How does a protein take hold of a surface that is partly oily and partly polar? At this site, β-strands carrying valine, isoleucine and tyrosine lay beside helices and loops dotted with acidic residues. A partner had to fit the nonpolar patches while compensating any polar group it took away from water.

The target was the Miro domain of mouse mitochondrial Rho GTPase 2: RSVLMCKVLGARGVGKSAFLQAFLGNSLGEARDPPEKFPLHTINTVRVNGQEKYLILCEVNADSLLDTSLDTTCDVACLMFDSSDPKTFVHCATIYKRYYMDGQTPCLFIASKADLPEGVAPPGLSPAEFCRRHRLPAPASFSCLGPAMPSTDVFTQLATMATF

The starting binder was a nanobody of 117 residues: QVQLQESGGGLVQPGGSLRLSCAASGSISDAIELGWYRQAPGKQREPVAISFVDGITVYAEPVKGRFTISRDNAQNKVYLQMNSLKPEDTAVYYCWLRKKGAVSGSWGQGTQVTVSS

This is the structural model for those sequences.
Amino acid sequence: RSVLMCKVLGARGVGKSAFLQAFLGNSLGEARDPPEKFPLHTINTVRVNGQEKYLILCEVNADSLLDTSLDTTCDVACLMFDSSDPKTFVHCATIYKRYYMDGQTPCLFIASKADLPEGVAPPGLSPAEFCRRHRLPAPASFSCLGPAMPSTDVFTQLATMATF
Amino acid sequence: QVQLQESGGGLVQPGGSLRLSCAASGSISDAIELGWYRQAPGKQREPVAISFVDGITVYAEPVKGRFTISRDNAQNKVYLQMNSLKPEDTAVYYCWLRKKGAVSGSWGQGTQVTVSS
Repeated sequence: RSVLMCKVLGARGVGKSAFLQAFLGNSLGEARDPPEKFPLHTINTVRVNGQEKYLILCEVNADSLLDTSLDTTCDVACLMFDSSDPKTFVHCATIYKRYYMDGQTPCLFIASKADLPEGVAPPGLSPAEFCRRHRLPAPASFSCLGPAMPSTDVFTQLATMATF
Repeated sequence: QVQLQESGGGLVQPGGSLRLSCAASGSISDAIELGWYRQAPGKQREPVAISFVDGITVYAEPVKGRFTISRDNAQNKVYLQMNSLKPEDTAVYYCWLRKKGAVSGSWGQGTQVTVSS
């Protein structure tokens, strides 16, 4: 397929909006349009094995895990947590178990704010151990500090997972 | 930069319908995303309906099943059909598009939609 959808899920404040902004190539804090809320979804091109693909990122508000009307359907799920705050990983693990664990949708956990000291996870709940147990890729890192920091490798990884 | 102008807003009773139109000053065929946002008084602007390449669309949850986005590339127009309108749909509605390779998009000036008795 030439157009792929990624849903970006995670607790409020983990950096979902900044992740979408980095995909557009903007540095955090640069002016781009009148002072409006960042879009909840955006699209850009990514190369997968030399082929140009469109990747759509959609931020999903999953603050209430009791909302059974939540549409989590996508080609790849991005589960974003703040690497400095273990509670945000627990939130992502809960989303994974509820919406994705028994399905076929590829999932990638993304540790945001990798520039901050890593928080101490409860025993048996470290992100790396959780992903290994569930046969998921190891968590990828993302930091949106300054012009030197966005990892375009994560967007390519998401598009590759959505393709294969 | 493409200039966008919305039209079709107005006052309508609950349960009614409106069709918004957005006229572009140039071609929209190379837009990789285009659609409609809205801003209610005292709130942040939020997406309503976005059309991506290959006809893929995303709708905000409160409008699914009631609103339909469409585009006419030959006429350089984007439409939003709004059915079963509710008072909470009251807002200024903005047309927006972004072309392939662009970091920034273009906004229209907005059209007011008011749903009240």

Numbering ran sequentially along each chain, without an antibody numbering scheme. All structures and all shifts in binding came from computation, and none from measurement.

At the start, the nanobody's CDR1 and CDR2 loops covered the target's strands, CDR3 made polar contacts with them, and framework residues reached the target's loop around Glu36. Each design was made from, and compared with, the best one up to that point, called the reference.

## Glu33 to glutamine

The first change was E33Q, in CDR1, where the binder's glutamate rested against the target's Ile43. The design was predicted to bind much more tightly, and it became the reference.

Gln33 formed a hydrogen bond to the backbone of the target's His41, and the binder's Val58 also came against that histidine. Glutamine has the reach of glutamate, but it is neutral and can donate hydrogen bonds. That probably suited a spot where a carboxylate would have been costly to shield from water.

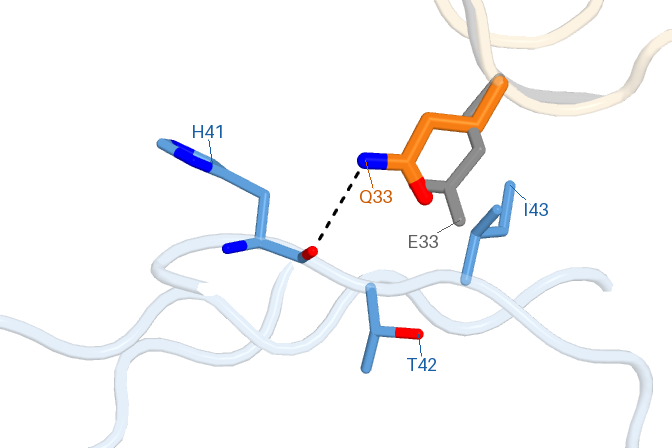
E33Q near the target's His41, Thr42 and Ile43, with the old side chain in gray, the new one in orange and target residues in blue. The close-ups each come from a single predicted structure, whose polar contacts are dashed; only those that persist from model to model count as bonds in the text.

## Ile28 to leucine

Also in CDR1, I28L replaced an isoleucine that had no lasting contact with the target. This change was predicted to impair binding, so it was dropped.

Leu28 stayed clear of the target too, leaving the contacts with no explanation to offer. Moving the branch point of the side chain may have altered how the loop settled.

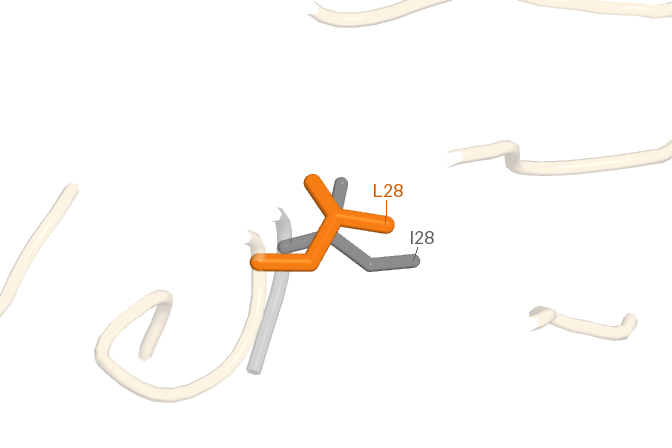
I28L, with no target residue near enough to be drawn.

## Leu34 to valine

L34V shortened a side chain at the end of CDR1 that was not engaged with the target. The resulting design was predicted to bind more weakly and was set aside.

Valine made no regular contact either. Any effect was presumably indirect, perhaps through poorer support for the neighboring Ile32 and Gln33 of the binder.

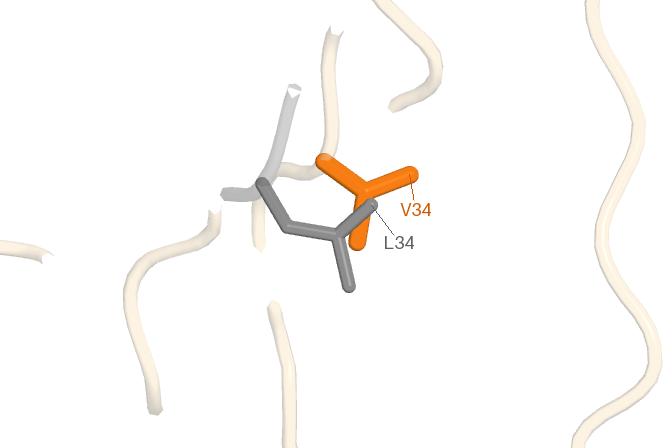
L34V, shown without target residues because none lay close by.

## Arg98 to tryptophan

In CDR3, the binder's Arg98 hydrogen-bonded to the backbone of the target's Ile43. Replacing it through R98W was predicted to be highly damaging, and arginine stayed.

The variant could not be placed on the target with confidence, so its contacts were unknown. A bulky, rigid indole was plausibly a poor substitute for a flexible chain that delivered hydrogen-bond donors to a strand.

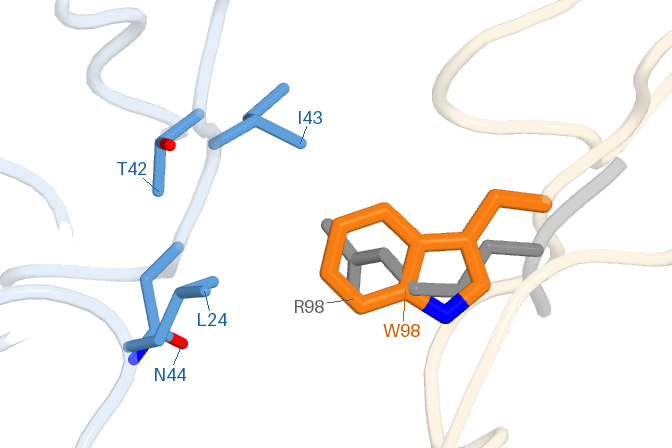
R98W beside the target's Leu24, Thr42, Ile43 and Asn44.

## Gly105 to alanine

G105A added a methyl group to a CDR3 residue that only grazed the target's Asp33. Much weaker binding was predicted, and the reference was unchanged.

No reliable binding arrangement emerged. So faint an original contact could hardly account for this, though the loop may have needed a backbone conformation, or a tight clearance, that glycine allowed.

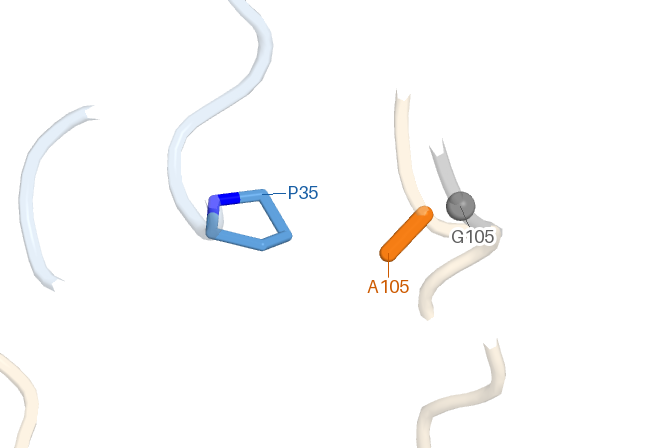
G105A laid onto the earlier design's pose, with the target's Pro35.

## Ile32 to leucine

The binder's Ile32, in CDR1, lay against the target's Ile43, and I32L exchanged it for its isomer. The change was predicted to impair binding severely and was not kept.

Leu32 touched both Ile43 and Tyr54 of the target, so lost contact was not the explanation. Isoleucine branches next to the backbone, and that shape may have fitted the strands or steadied the loop in a way leucine could not.

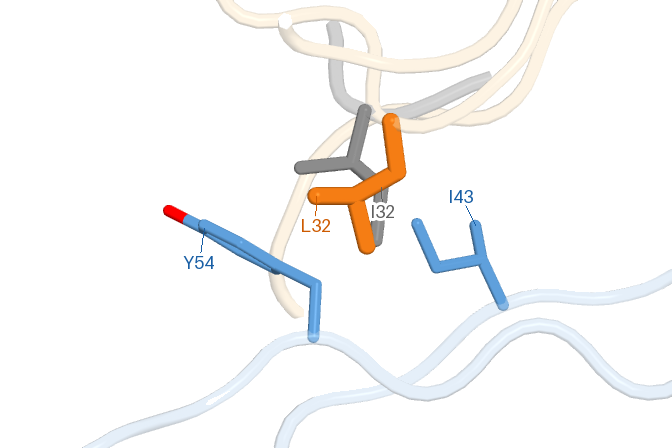
I32L against the target's Ile43 and Tyr54.

## Lys100 to leucine

K100L altered the CDR3 lysine that formed a salt bridge with the target's Glu52. This design was predicted to bind far more weakly, and lysine was retained.

Leu100 found no consistent partner on the target. Shorter and uncharged, it had nothing to offer a carboxylate, which made the missing salt bridge the likely cause.

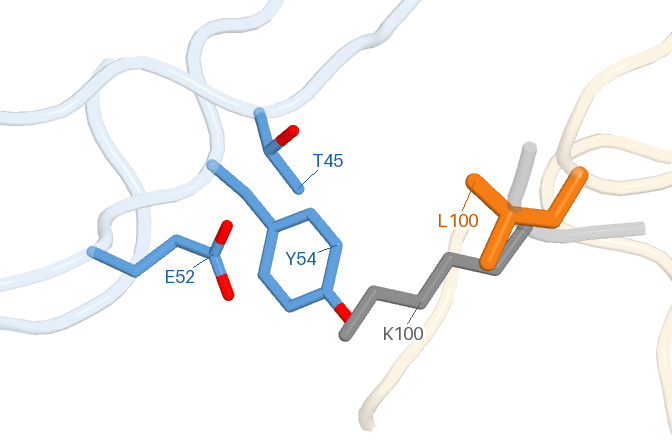
K100L with the target's Thr45, Glu52 and Tyr54.

## Arg98 to lysine

R98K kept the positive charge of the binder's arginine while changing the group that bonded to the backbone of the target's Ile43. It was predicted to be very damaging and was discarded.

The modelled complex was too uncertain to read contacts from. Charge alone appeared insufficient: arginine's flat guanidinium reaches farther than lysine's amine and spreads its donors over a wider span.

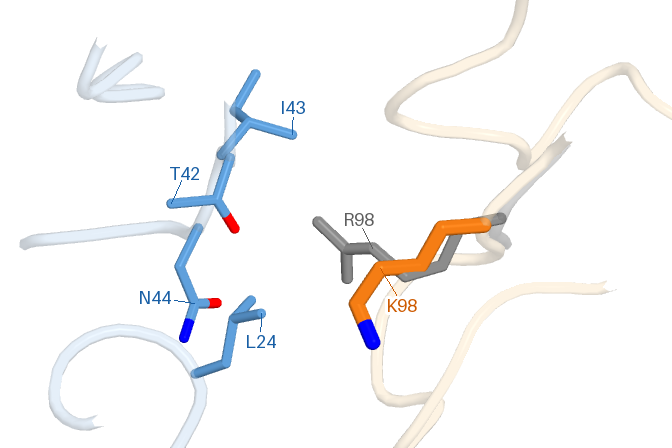
R98K near the target's Leu24, Thr42, Ile43 and Asn44.

## Arg98 to asparagine

With R98N, a neutral amide took the place of the arginine bonded to the target's Ile43 backbone. The prediction was for much weaker binding, so the reference stood.

Here too the binder had no dependable position on the target. Asparagine can donate hydrogen bonds, but it was probably too short to span the gap, and it lacked the charge as well.

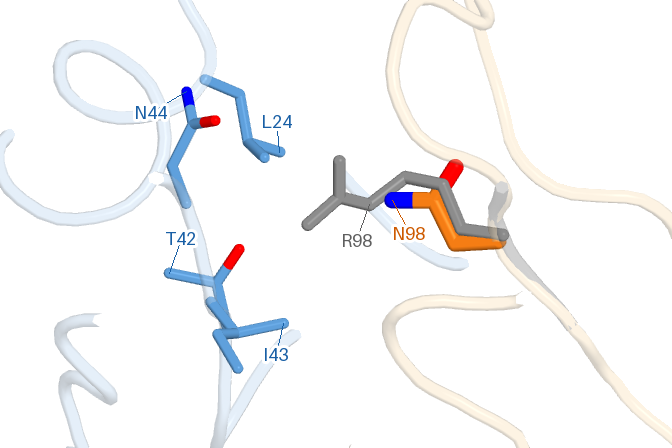
R98N laid onto the earlier design's pose, with the target's Leu24, Thr42, Ile43 and Asn44.

## Asp54 to glycine

In CDR2, the binder's Asp54 brushed the target's Ser2 and Val3, and D54G removed its side chain. The change was predicted to improve binding, and this design became the reference, carrying E33Q/D54G.

Gly54 remained only lightly in touch with Val3, while the binder's Ile56 gained contact with the target's Ile56. Glycine's small size and backbone freedom may have let the loop settle closer to the hydrophobic strands.

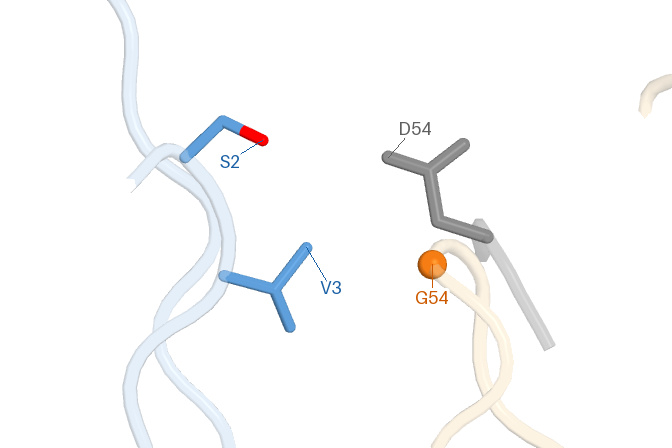
D54G beside the target's Ser2 and Val3.

## Ile32 to phenylalanine

In this reference, the binder's Ile32 rested on the target's Ile43 and Tyr54. I32F put an aromatic ring there and was predicted to impair binding greatly, so isoleucine remained.

Phe32 met the same target residues, and the contacts therefore did not explain the loss. Taken with leucine, the result suggested that this position depended on isoleucine's particular shape more than on hydrophobicity.

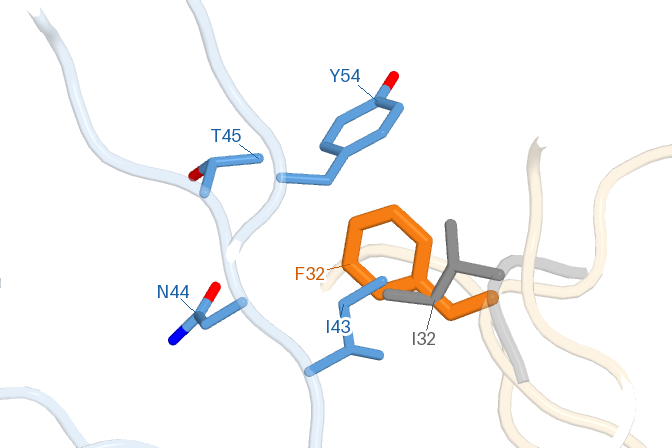
I32F with the target's Ile43, Asn44, Thr45 and Tyr54.

## Arg98 to lysine, alongside Gly54

R98K was now made in the Gly54 background, where the binder's arginine leaned on the target's Leu24 as well as bonding to the Ile43 backbone. The design was predicted to bind more weakly and was not adopted.

Lys98 preserved the Leu24 contact but lost the hydrogen bond. Its hydrocarbon stem could apparently stand in for arginine's, whereas its amine could not replace the guanidinium.

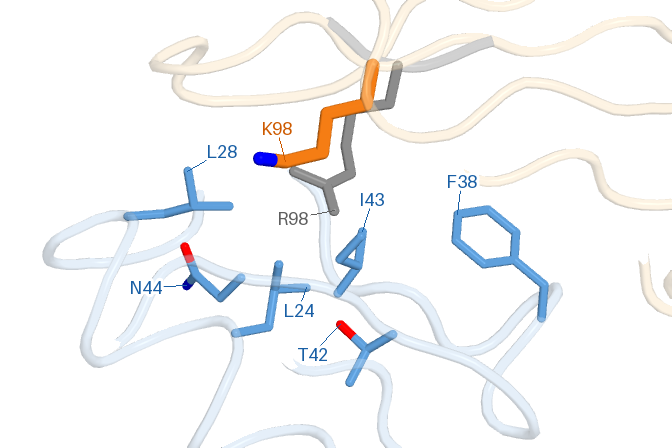
R98K among the target's Leu24, Leu28, Phe38, Thr42, Ile43 and Asn44.

## Val53 to tryptophan

V53W enlarged a CDR2 side chain that sat against the target's Tyr54. It was predicted to be damaging, and valine was kept.

Trp53 still contacted Tyr54, and the binder's Lys100 gained a hydrogen bond to that tyrosine. Nothing in these contacts accounted for the outcome, although the large ring may have been awkward to accommodate where valine already fitted.

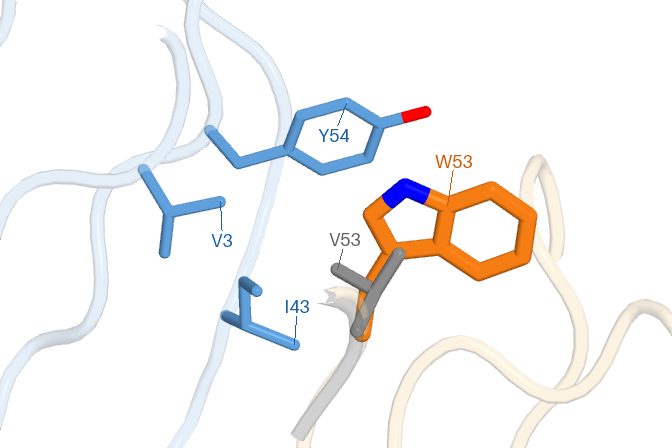
V53W near the target's Val3, Ile43 and Tyr54.

## Phe52 to arginine

The binder's Phe52, in CDR2, lay across the target's His41, Ile43 and Ile56. With F52R, the design was predicted to bind far more weakly, and it went no further.

The calculation gave no trustworthy arrangement of the two proteins. The likely difficulty was that the change removed a ring from a largely nonpolar patch and introduced a charge that would be expensive to bury there.

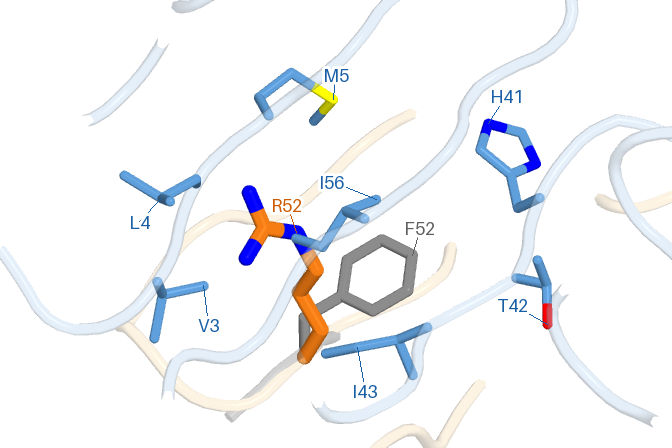
F52R laid onto the earlier design's pose, with target residues including His41, Ile43 and Ile56.

## Val103 to arginine

V103R changed a CDR3 valine that was in contact with the target's Leu28. This was predicted to be advantageous, and the reference became E33Q/D54G/V103R.

Arg103 formed a salt bridge with the target's Glu30 and hydrogen bonds to the Gly25 backbone and to Asn26, including one involving backbone. Elsewhere, the binder's Arg98 gained a hydrogen bond to the target's Thr42, while its Ile32 lost touch with the target's Tyr54. A long, positively charged donor probably suited this polar, acidic stretch, which valine could not engage in the same way.

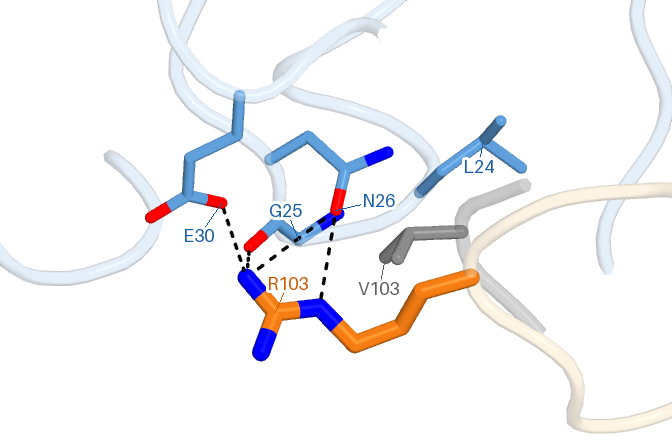
V103R with the old binder laid onto the new pose, showing the target's Leu24, Gly25, Asn26 and Glu30.

## Gly54 to serine

G54S gave a small polar side chain to the CDR2 glycine that skimmed the target's Val3. The change was predicted to impair binding sharply, so glycine stayed.

Ser54 pressed against Val3, and the binder's Trp107 reached the target's Asp33. However, the binder's Pro47 left the target's His41, the Ile56 residues of the two chains parted, and Arg98 lost its bond to the target's Thr42. Since neutral serine also fell short, glycine's advantage over aspartate probably reflected space or backbone conformation more than charge.

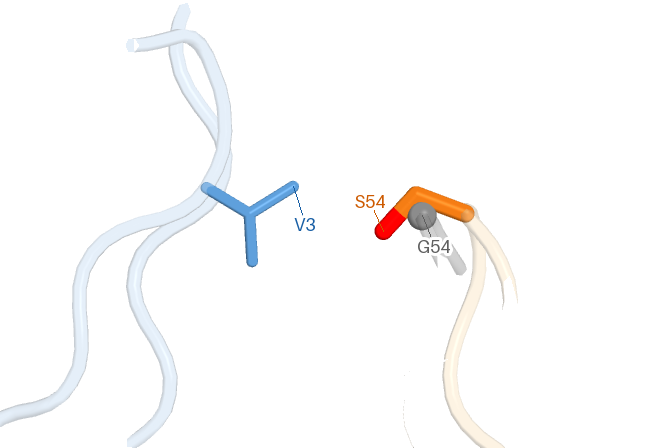
G54S next to the target's Val3.

## Arg98 to threonine

By now the binder's Arg98 touched the target's Leu24 and hydrogen-bonded to Thr42 and the Ile43 backbone. R98T was predicted to make binding much weaker and was rejected.

Thr98 lost all of these, coming only faintly into contact with the target's Arg32. The binder's Ile32 regained the target's Tyr54, but its Gln33 no longer bonded to the His41 backbone. Threonine presumably lacked the necessary reach, and the disturbance seemed to spread to CDR1.

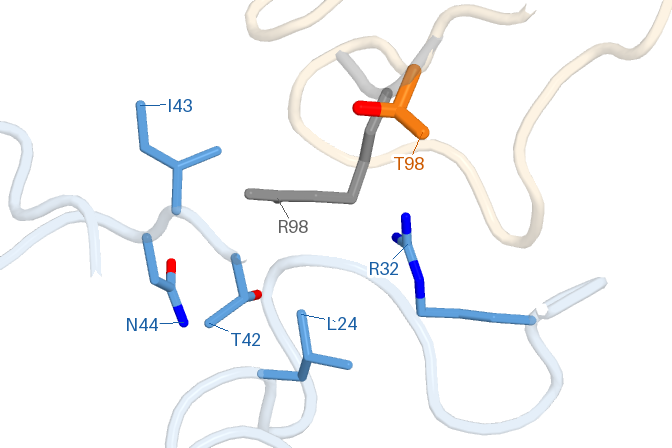
R98T with the target's Leu24, Arg32, Thr42, Ile43 and Asn44.

## Gln33 to threonine

Q33T shortened the CDR1 side chain that hydrogen-bonded to the backbone of the target's His41. The design was predicted to bind much more weakly and did not replace the reference.

Thr33 merely grazed the target's Ile43, and the nanobody shifted. Its Ile32 met the target's Asn44 and Tyr54, and its Tyr37 met Pro34, but its Pro47, Ile56 and Arg98 lost their links to the target's His41, Ile56 and Thr42, respectively. Glutamate had offered length and threonine a neutral donor, yet this position seemed to need both.

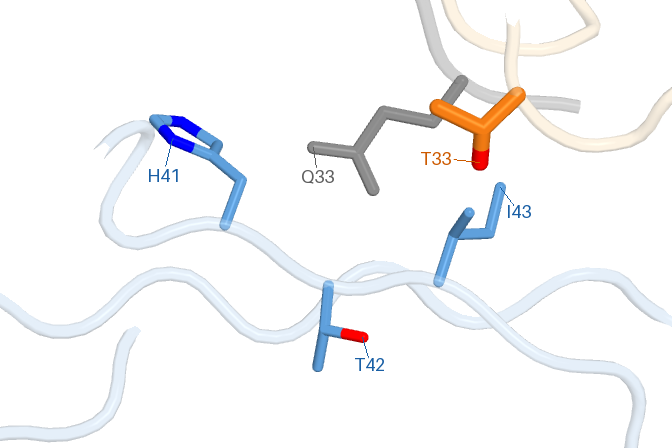
Q33T beside the target's His41, Thr42 and Ile43.

## What the target asked for

The best design overall carried E33Q/D54G/V103R. It was predicted to bind far more tightly than the starting nanobody, with a confidently modelled interface.

Its sequence was: QVQLQESGGGLVQPGGSLRLSCAASGSISDAIQLGWYRQAPGKQREPVAISFVGGITVYAEPVKGRFTISRDNAQNKVYLQMNSLKPEDTAVYYCWLRKKGARSGSWGQGTQVTVSS

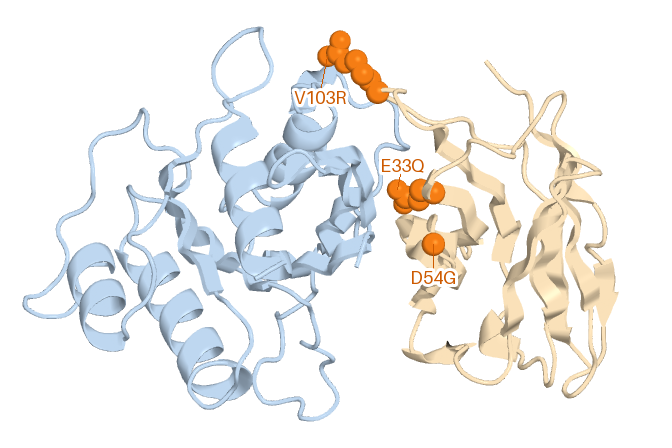
The whole final complex, with the target in pale blue, the binder in pale orange and the side chains that differ from the start as orange spheres.

The predictions favored a closely fitted hydrophobic center. The binder's Phe52 covered the target's His41, Ile43 and Ile56, flanked by compact, β-branched binder residues: Ile32 on Ile43, Val53 on Tyr54, and Ile56 on Val3 and Ile56. Glycine was preferred at binder positions 54 and 105, where even a small side chain was costly.

Around that center, they favored long polar side chains with specific partners. The binder's neutral Gln33 and its Arg98 bonded to the target strand running from His41 to Ile43, and no tested substitute matched that arginine. Positive charges at binder positions 100 and 103 paired with the target's Glu52 and Glu30.

The things to avoid, by these predictions, were charge at binder positions 33 and 52, larger rings at 32 and 53, and shortening of the polar side chains that reached the target. Even conservative swaps at Ile28 and Leu34, which stood off the target, were disfavored, suggesting that the shape of the loops mattered along with the contacts they made.